# Side-chain swaps in an antibody Fv modelled against a winged helix-turn-helix regulator

The target was a winged helix-turn-helix transcriptional regulator from the Terrabacteria group, and the sequence used may represent one domain of the protein.

Target sequence: MDPDRASDGWSVLADATRRAIVARLAEGPQAVGQLAAELPVSRSAVSQHLKILKDAGLVSEHAVGTRRIYRLNPTAVAALRDQLDTFWQRAMALYAS

Starting antibody Fv: VH: EVQLVQSGAELKKPGESLKISCKASGYSSRPYILVWVRQMPGEGLEWMGSILTSESASRYSLSFEGRVTFSVDKSTTTAYLQWSSLKVSDSAIYYCARLEPTFFGFFTLDPWGQGTLVTVSS VL: DIVMTQSPSSLSASVGDRVTITCRASQSIDDSLNWYQQKPGKAPKVLIYAALTLQSGIPSRFSGSGSGSHFTLTISSLQPEDFATYYCQEGGLLGATTFGQGTKVEIK

The two are predicted to dock like this:
Amino acid sequence: MDPDRASDGWSVLADATRRAIVARLAEGPQAVGQLAAELPVSRSAVSQHLKILKDAGLVSEHAVGTRRIYRLNPTAVAALRDQLDTFWQRAMALYAS
Amino acid sequence: EVQLVQSGAELKKPGESLKISCKASGYSSRPYILVWVRQMPGEGLEWMGSILTSESASRYSLSFEGRVTFSVDKSTTTAYLQWSSLKVSDSAIYYCARLEPTFFGFFTLDPWGQGTLVTVSS
Amino acid sequence: DIVMTQSPSSLSASVGDRVTITCRASQSIDDSLNWYQQKPGKAPKVLIYAALTLQSGIPSRFSGSGSGSHFTLTISSLQPEDFATYYCQEGGLLGATTFGQGTKVEIK
């Protein structure tokens, strides 16, 4: 992931509801209705969060009949994980100092 | 998959020393933070402190500082919790747990060891 | 130091009831709040982290809400296997790792 785009990704993930959506999508692709059934937010709120996640490059959508199925973008997720691993190593070093 | 296996139950008398263990399976050279938690009979979970395995750097809660010692043997991937002089009030279950970063940079305790029951009675 | 205060200390409920447990932090911890379940004789396990995020494998009847200093764990329809003690915990690396005092959920 481009460093500027990774900054956008972490900014988008500052929202707790978007983190919960991403965690559910990590278990497999989901439709808006499936996500809304499992979260304490409205279907329209889930759709707005998914648009923000898609615009940030963290999820993609695929039409299956009349349904829109969302999935994590694996390249974008891997880039964020690499940055988190680096941050974790630095935090552990700071913890020890 | 990492597992934490703790040493067996201990029956001790006041004034005795004790060292209990927490062994990580699936050895890793990657540093991690191990947390010790006390649970007195019928009571909640108390954070005792933590140790960063790569540096053997420990943090203790104020309640336990000076009363226990944490250590790590990297060659056996085993962490230790030690008392120099046990008291009856040390009777409890002692858990070890690994402080684990989540994907989003928050931290949980996962996995937990099965616990070690320590009974101190005269 | 951050103090985590749970309410209630215990409760009794019937299978099928909606159960709500609250956790208050003595200062803002943003979204750094975890929930654990401990059944008798067992080590605790993670239910929810980062205030709202359900751990993989945990049933969807469990949900978290809140941010800042006031958080709620809800069990939408209590099941027999949910009889346990529940703990909140601040989930920051360099902050306090203090647990709430626990909430014991008993089946009526």
């Amino acid at each position: 992931m481009d460093p500027d785009r990774a900054s956008d990704g972490w900014s988008v993930l500052a929202d707790a509801t978007r983190r919960a959506i991403v965690a559910r999508l990590a278990e497999g692709p989901q439709a808006v209705g499936q996500l809304a059934a499992e979260l304490p937010v409205s279907r329209s709120a889930v759709s707005q969060h998914l648009k923000i996640l898609k615009d940030a490059g963290l999820v993609s959508e695929h039409a299956v009949g009349t349904r829109r199925i969302y999935r994590l973008n694996p390249t974008a997720v891997a880039a964020l994980r690499d940055q988190l691993d680096t941050f974790w190593q630095r935090a552990m070093a700071l913890y020890a100092s | 998959e990492v597992q934490l296996v703790q040493s067996g139950a201990e029956l001790k008398k006041p004034g005795e020393s004790l060292k209990i263990s927490c062994k990580a399976s699936g050895y890793s050279s990657r540093p991690y933070i191990l947390v010790w938690v006390r649970q007195m009979p019928g009571e909640g979970l108390e954070w005792m402190g933590s140790i960063l395995t790569s540096e053997s750097a420990s943090r203790y809660s104020l309640s336990f500082e000076g009363r226990v010692t944490f250590s790590v043997d990297k060659s056996t991937t085993t962490a230790y919790l030690q008392w120099s002089s046990l008291k009856v009030s040390d009777s409890a279950i002692y858990y070890c747990a690994r402080l684990e970063p989540t994907f989003f940079g928050f931290f949980t305790l996962d996995p937990w060891g099965q616990g070690t029951l320590v009974t101190v009675s005269s | 130091d951050i103090v985590m205060t749970q309410s209630p200390s215990s409760l009794s409920a019937s299978v099928g009831d909606r159960v709500t447990i609250t956790c208050r932090a003595s200062q803002s911890i943003d979204d750094s709040l975890n929930w654990y379940q401990q059944k008798p004789g067992k080590a605790p396990k993670v239910l929810i982290y980062a205030a709202l995020t359900l751990q993989s494998g945990i049933p969807s009847r469990f949900s978290g809400s809140g941010s800042g200093s006031h958080f709620t764990l809800t069990i939408s329809s209590l099941q027999p296997e949910d009889f346990a003690t529940y703990y909140c915990q601040e989930g920051g690396l360099l902050g306090a790792t203090t647990f709430g005092q626990g909430t014991k959920v008993e089946i009526k």

The site was a helical surface formed by two stretches of the target, W10 to E27 and V77 to A96. Numbering is sequential along each chain and follows no antibody scheme. Binder residues carry the prefix VH or VL.

All structures and binding outcomes were computed, and none was measured. Each trial was built on the running best and compared with it, beginning with the starting Fv, which could not be placed on the target with confidence.

## Trial 1: VH L to A at position 99

Swapping L to A at position 99, in CDR-H3 of VH, lowered predicted affinity. Alanine removed most of a hydrophobic side chain, but neither version had a reliable binding mode, so contacts could not explain the difference. VH L99 was kept.

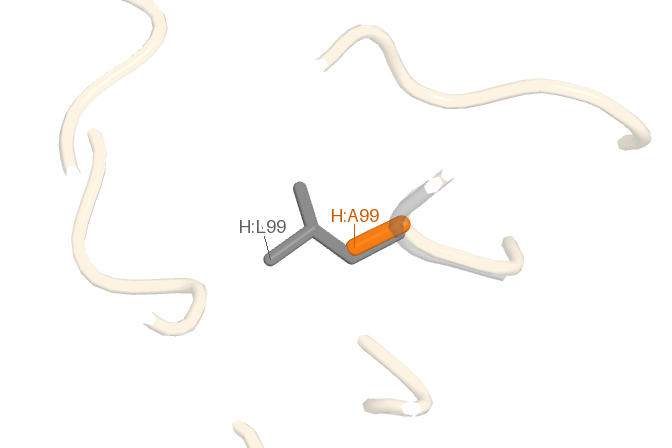
VH L to A at position 99, with the old binder laid onto the new pose, the old side chain gray and the new one orange; target residues, blue in the close-ups, are too distant to be drawn here. The close-ups each come from a single predicted structure, whose polar contacts are dashed; some don't hold up in repeat predictions, and the text doesn't count them.

## Trial 2: VH I to L at position 33

With I to L at position 33, in CDR-H1 of VH, computed binding went up. The Fv now adopted a well-defined pose, in which VH L33 lay against target M92 and Y95.

Both isomers are hydrophobic, which suits a methionine and an aromatic ring, so the gain probably came from shape. Leucine branches one carbon farther from the backbone and may have fitted this patch more easily. The variant became the running best.

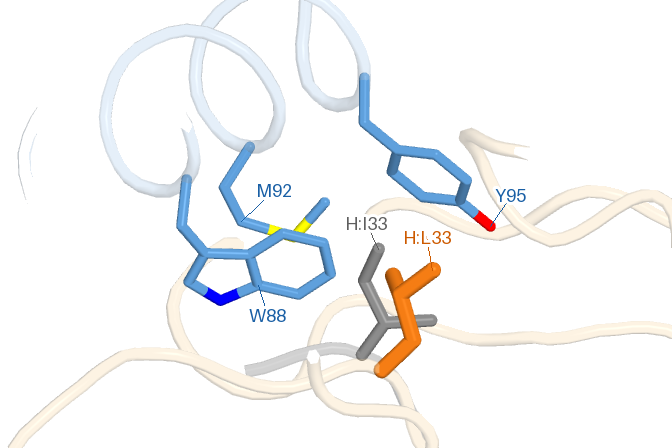
VH I to L at position 33, with target W88, M92 and Y95.

## Trial 3: VH F to W at position 104

The swap of F to W at position 104, in CDR-H3 of VH, was predicted to be strongly deleterious. VH F104 had nestled among target L13, R19, V22 and A23, a largely nonpolar group to which arginine can contribute its aliphatic stem. With tryptophan, the pose became uncertain. The larger indole, with its polar NH, may have been a poor match for a space that suited a plain phenyl ring. Phenylalanine stayed.

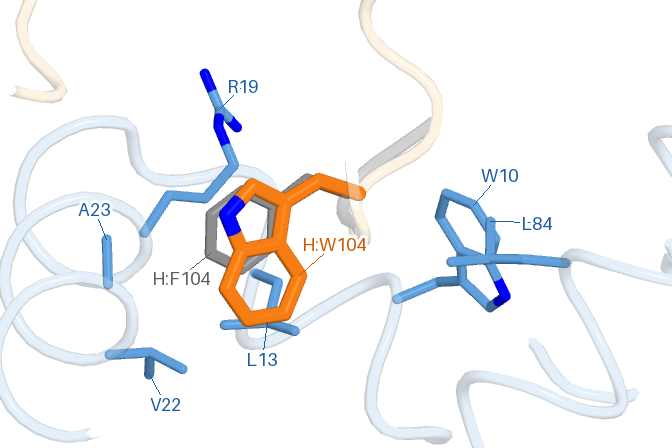
VH F to W at position 104, with target W10, L13, R19, V22, A23 and L84.

## Trial 4: VH S to P at position 50, S to G at position 58 and F to S at position 103

Three VH swaps, S to P at position 50, S to G at position 58 and F to S at position 103, together made predicted affinity much lower. In CDR-H2, VH S50 had hydrogen-bonded to target Y95 through both backbone and side chain, while VH S58 only grazed that tyrosine. In CDR-H3, VH F103 had rested on target V77, L80 and R81.

The variant had no dependable pose. Proline lacks both a hydroxyl and a backbone NH, glycine loosens a backbone, and serine cannot cover a hydrophobic patch as phenylalanine does. Any of these could have contributed, and all three swaps were discarded.

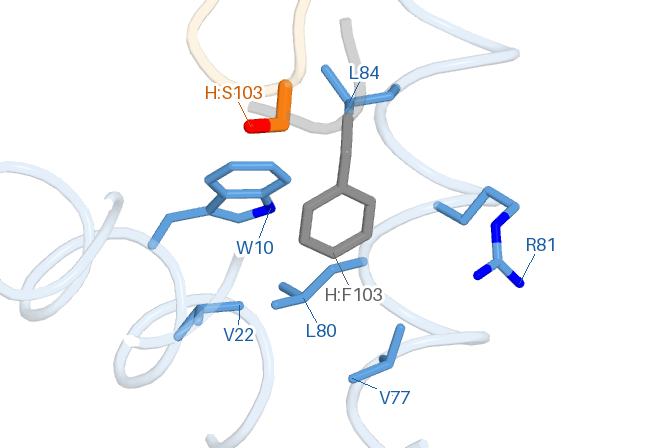
VH F to S at position 103, with the variant laid onto the earlier design's pose beside target W10, V22, V77, L80, R81 and L84.

## Trial 5: VH L to G at position 52, R to I at position 59 and F to Y at position 106

Computed binding went down sharply when VH received L to G at position 52, R to I at position 59 and F to Y at position 106. In CDR-H2, VH L52 had covered target M92 and Y95, and VH R59 had lain along Y95 and hydrogen-bonded to it, including to its backbone. VH F106, in CDR-H3, had leaned on target R19.

The complex could no longer be modelled reliably. Lost nonpolar surface, lost side-chain hydrogen bonding and the added hydroxyl were all possible causes that this trial could not separate. The running best was unchanged.

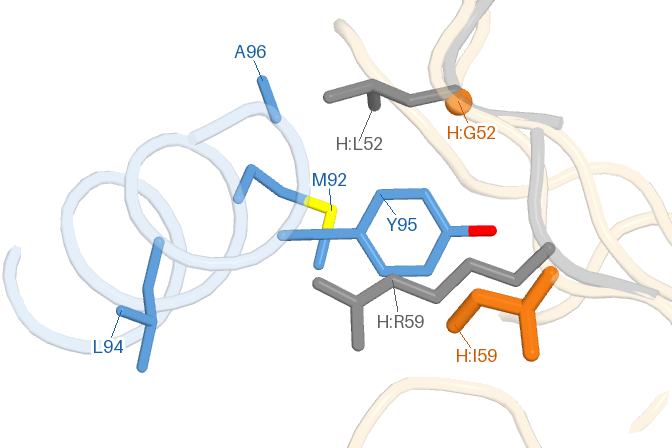
VH L to G at position 52 and R to I at position 59, with the variant laid onto the earlier design's pose beside target M92, L94, Y95 and A96.

## Trial 6: VH L to R at position 33

Predicted affinity was far lower with L to R at position 33 of VH. Leucine's contacts with target M92 and Y95 gave way to an unresolved binding mode. A long, charged side chain was presumably hard to bury there. Together with the isoleucine result, this suggested that CDR-H1 needed both nonpolar character and a particular shape at this position. VH L33 remained.

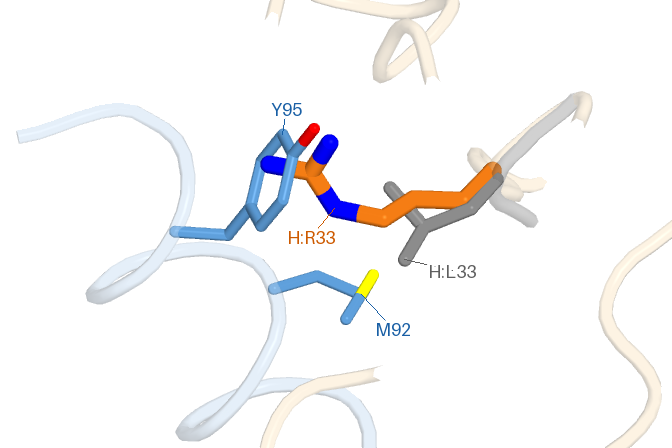
VH L to R at position 33, with the variant laid onto the earlier design's pose beside target M92 and Y95.

## Trial 7: VH E to D at position 55

The swap of E to D at position 55, in CDR-H2 of VH, sent computed binding steeply down. VH E55 had touched target A96, whereas the aspartate variant could not be positioned with confidence. Aspartate keeps the charge but is one methylene shorter, so reach or loop conformation may have mattered. This modest contact did not explain so large an effect. The swap was dropped.

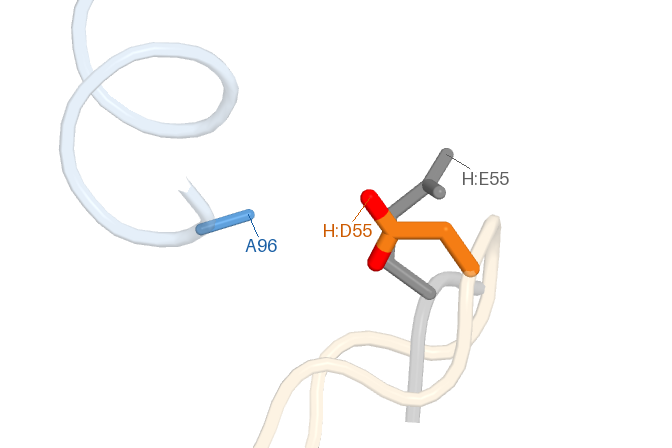
VH E to D at position 55, with target A96.

## Trial 8: VL T to I at position 53

In CDR-L2 of VL, T to I at position 53 was predicted to be beneficial. VL T53 had made only glancing contact with target R19, A20 and A23, whereas isoleucine settled against R19. It retained threonine's branching while replacing the hydroxyl with a larger hydrocarbon group, which probably sat better along the arginine's stem. This design became the running best.

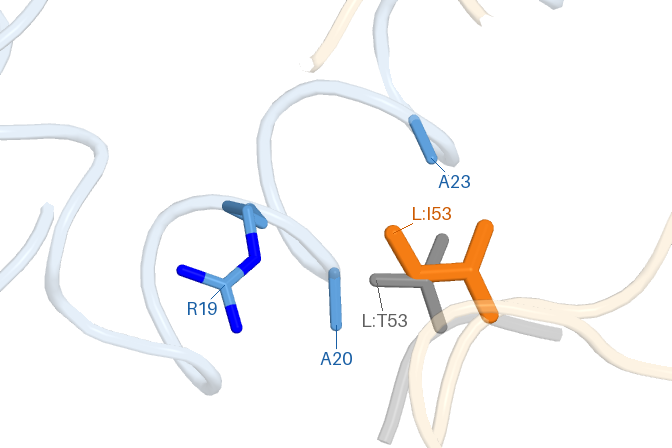
VL T to I at position 53, with target R19, A20 and A23.

## Trial 9: VH E to R at position 55, VH F to V at position 107 and VL L to I at position 52

Predicted affinity was higher after E to R at position 55 and F to V at position 107 of VH were combined with L to I at position 52 of VL. Each position kept its partner: VH R55 met target A96, VH V107 in CDR-H3 met target W88, and VL I52 in CDR-L2 met target A16.

These contacts did not explain the gain, and no single swap could be credited. Still, position 55 had accepted a charge reversal in this combination after failing with aspartate, which suggested that length counted for more than charge. All three swaps entered the running best.

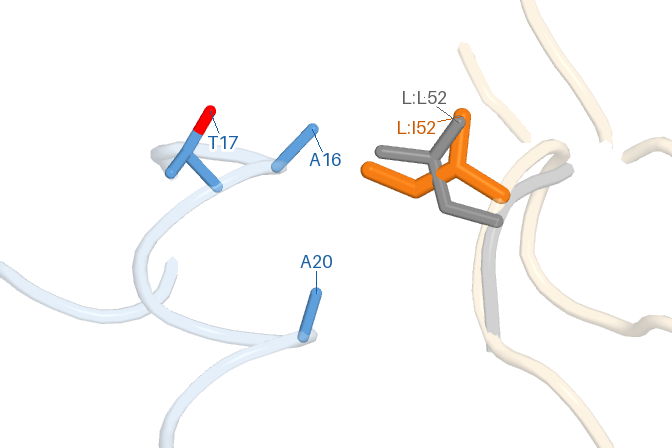
VL L to I at position 52, with target A16, T17 and A20.

## Trial 10: VH P to L at position 31, VH P to Y at position 101 and VL D to W at position 31

The combination of P to L at position 31 and P to Y at position 101 of VH with D to W at position 31 of VL was predicted to be highly deleterious. VH P31, in CDR-H1, had contacted target W88, Q89 and M92, with a backbone hydrogen bond to W88. VH P101, in CDR-H3, had sat against target L84 and W88. VL D31, in CDR-L1, had formed a salt bridge with target R19.

No trustworthy pose remained. Replacing the prolines may have relaxed two loops around the tryptophan, and the salt bridge was no longer possible, but their shares of the loss were unknown. None of the swaps was kept.

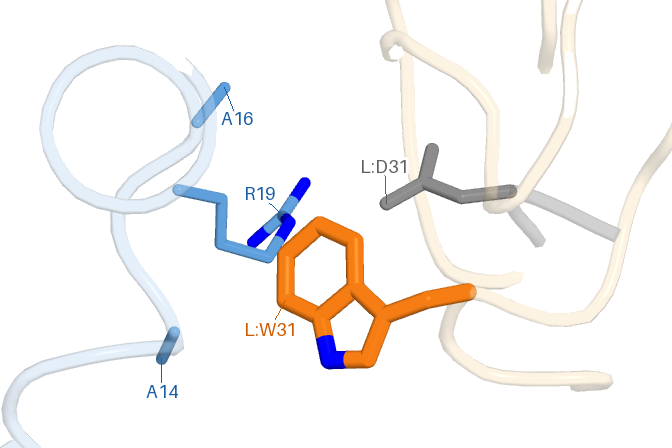
VL D to W at position 31, with target A14, A16 and R19.

## Trial 11: VH F to Q at position 104

Computed binding fell a long way with F to Q at position 104 of VH. The ring's contacts with target L13, R19, V22 and A23 were replaced by an uncertain pose. Glutamine is flexible and polar, and probably could not fill this mostly nonpolar space. Since tryptophan had also fared poorly, both shape and polarity appeared to matter. VH F104 was retained.

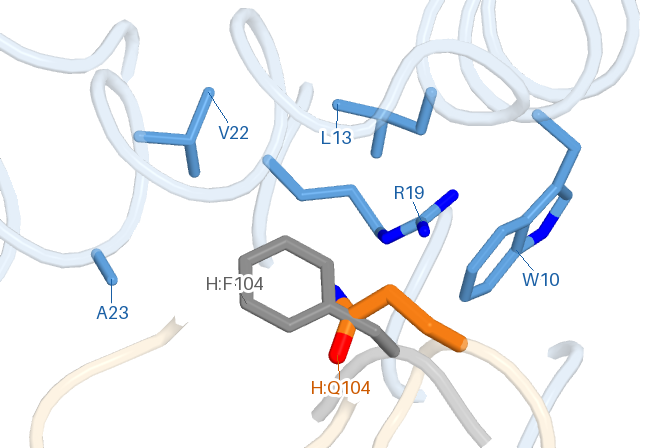
VH F to Q at position 104, with the variant laid onto the earlier design's pose beside target W10, L13, R19, V22 and A23.

## Trial 12: VL L to F at position 93

The swap of L to F at position 93, in CDR-L3 of VL, was predicted to be roughly neutral. Leucine had contacted target W88, whereas phenylalanine reached target F87 and A91 instead. One hydrophobic contact surface was apparently traded for another of similar value. The running best kept VL L93.

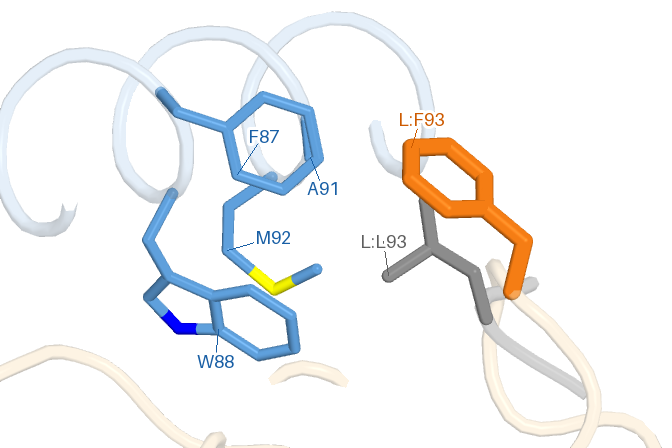
VL L to F at position 93, with target F87, W88, A91 and M92.

## Trial 13: VL D to L at position 31

On its own, D to L at position 31 of VL gave a much lower predicted affinity. Leucine could not reproduce the salt bridge with target R19, and the binding mode became doubtful. The arginine, otherwise flanked by hydrophobic binder residues, probably needed a partner for its charge. That reading also fitted the earlier variant containing tryptophan here. VL D31 stayed.

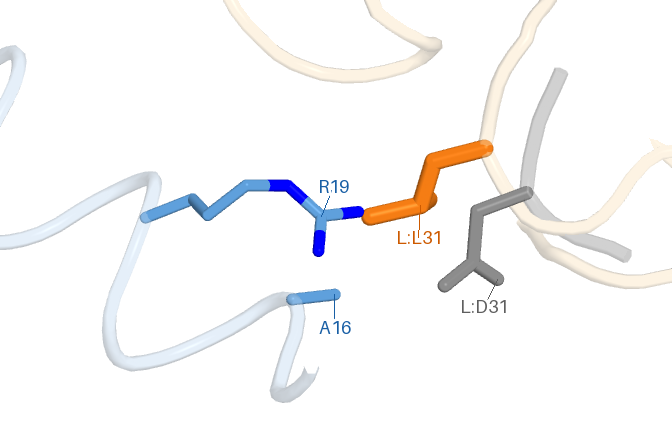
VL D to L at position 31, with target A16 and R19.

## Trial 14: VH V to Y at position 107

With V to Y at position 107 of VH, computed binding went down. Tyrosine still touched target W88, as valine had, but VL I53 lost a contact it had by then made with target A20. The bulkier, more polar side chain may have shifted the neighbouring VL domain. Phenylalanine had supported a defined pose here earlier, so an aromatic ring was not excluded in itself. VH V107 was kept.

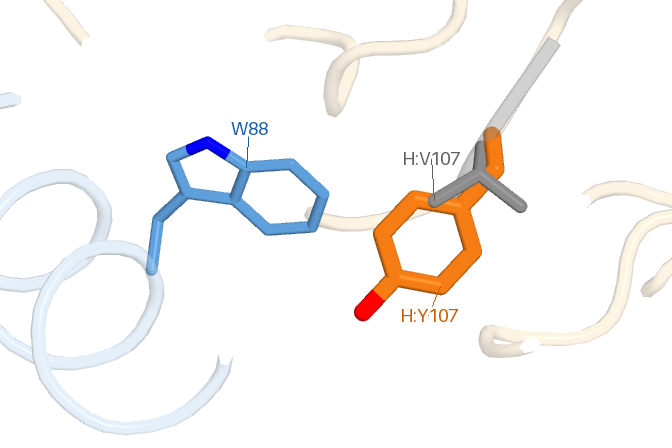
VH V to Y at position 107, with target W88.

## Trial 15: VH F to Y at position 104

The swap of F to Y at position 104 of VH lowered predicted affinity greatly. A single added hydroxyl left the Fv without a reliable pose, where phenylalanine had fitted among target L13, R19, V22 and A23. Like tryptophan and glutamine, tyrosine introduced a polar group and a different outline, which this space apparently could not accommodate. The swap was rejected.

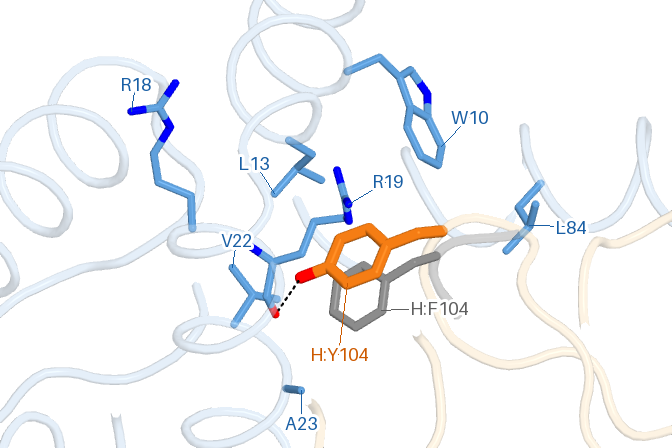
VH F to Y at position 104, with target W10, L13, R18, R19, V22, A23 and L84.

## Trial 16: VH F to H at position 106

In VH, F to H at position 106 was predicted to be severely deleterious. VH F106 had lain against target R19, and the histidine variant could not be placed dependably. A phenyl ring can cover an arginine's stem or attract its charged end, and the smaller, more polar imidazole probably did this less well. The earlier tyrosine variant was consistent with a preference for phenylalanine, although it carried other swaps. The running best stood.

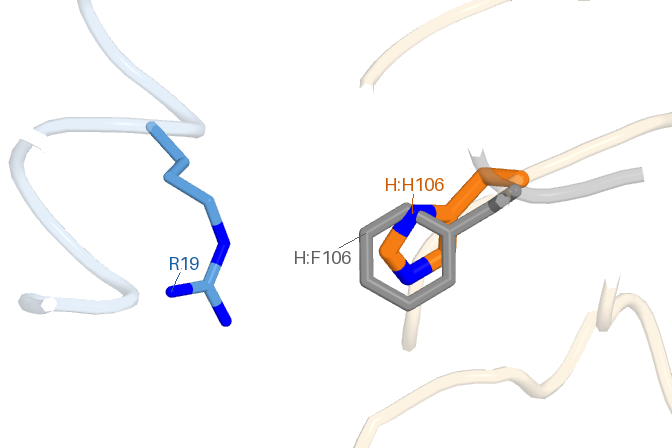
VH F to H at position 106, with target R19.

## The resulting design and the target's preferences

The best design overall came from trial 9. It carried VH L33, R55 and V107 and VL I52 and I53. Its predicted affinity was far higher than that of the starting Fv, and its interface was modelled with confidence.

Final Fv: VH: EVQLVQSGAELKKPGESLKISCKASGYSSRPYLLVWVRQMPGEGLEWMGSILTSRSASRYSLSFEGRVTFSVDKSTTTAYLQWSSLKVSDSAIYYCARLEPTFFGFVTLDPWGQGTLVTVSS VL: DIVMTQSPSSLSASVGDRVTITCRASQSIDDSLNWYQQKPGKAPKVLIYAAIILQSGIPSRFSGSGSGSHFTLTISSLQPEDFATYYCQEGGLLGATTFGQGTKVEIK

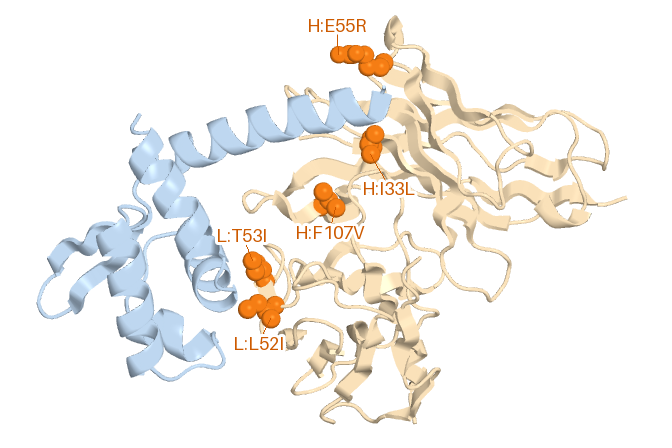
The whole final complex, with the target pale blue, the binder pale orange and side chains that differ from the start as orange spheres.

Around target R19, the predictions favored nonpolar cover paired with a negative charge. Phenylalanines at VH 104 and 106 and isoleucine at VL 53 supplied the cover, and VL D31 supplied the salt bridge. VH F103 extended the hydrophobic surface to target V77, L80 and R81, although it was never varied alone.

Around target M92 and Y95, the predictions favored leucine at VH 33, supported by VH L52 and hydrogen bonds from VH S50 and R59. Target W88 was surrounded by VH P31, L99, P101 and V107 and VL L93, while VH R30 formed a salt bridge with target D85. VL 93 tolerated either leucine or phenylalanine, and VH 55 appeared to prefer a long side chain.

The predictions argued against polar or larger replacements for VH F104, histidine at VH 106, isoleucine or arginine at VH 33, and removal of the charge at VL 31. Aspartate at VH 55, alanine at VH 99 and tyrosine at VH 107 were also disfavored. Overall, they favored closely fitted hydrophobic side chains, with polar groups placed where the target offered a partner.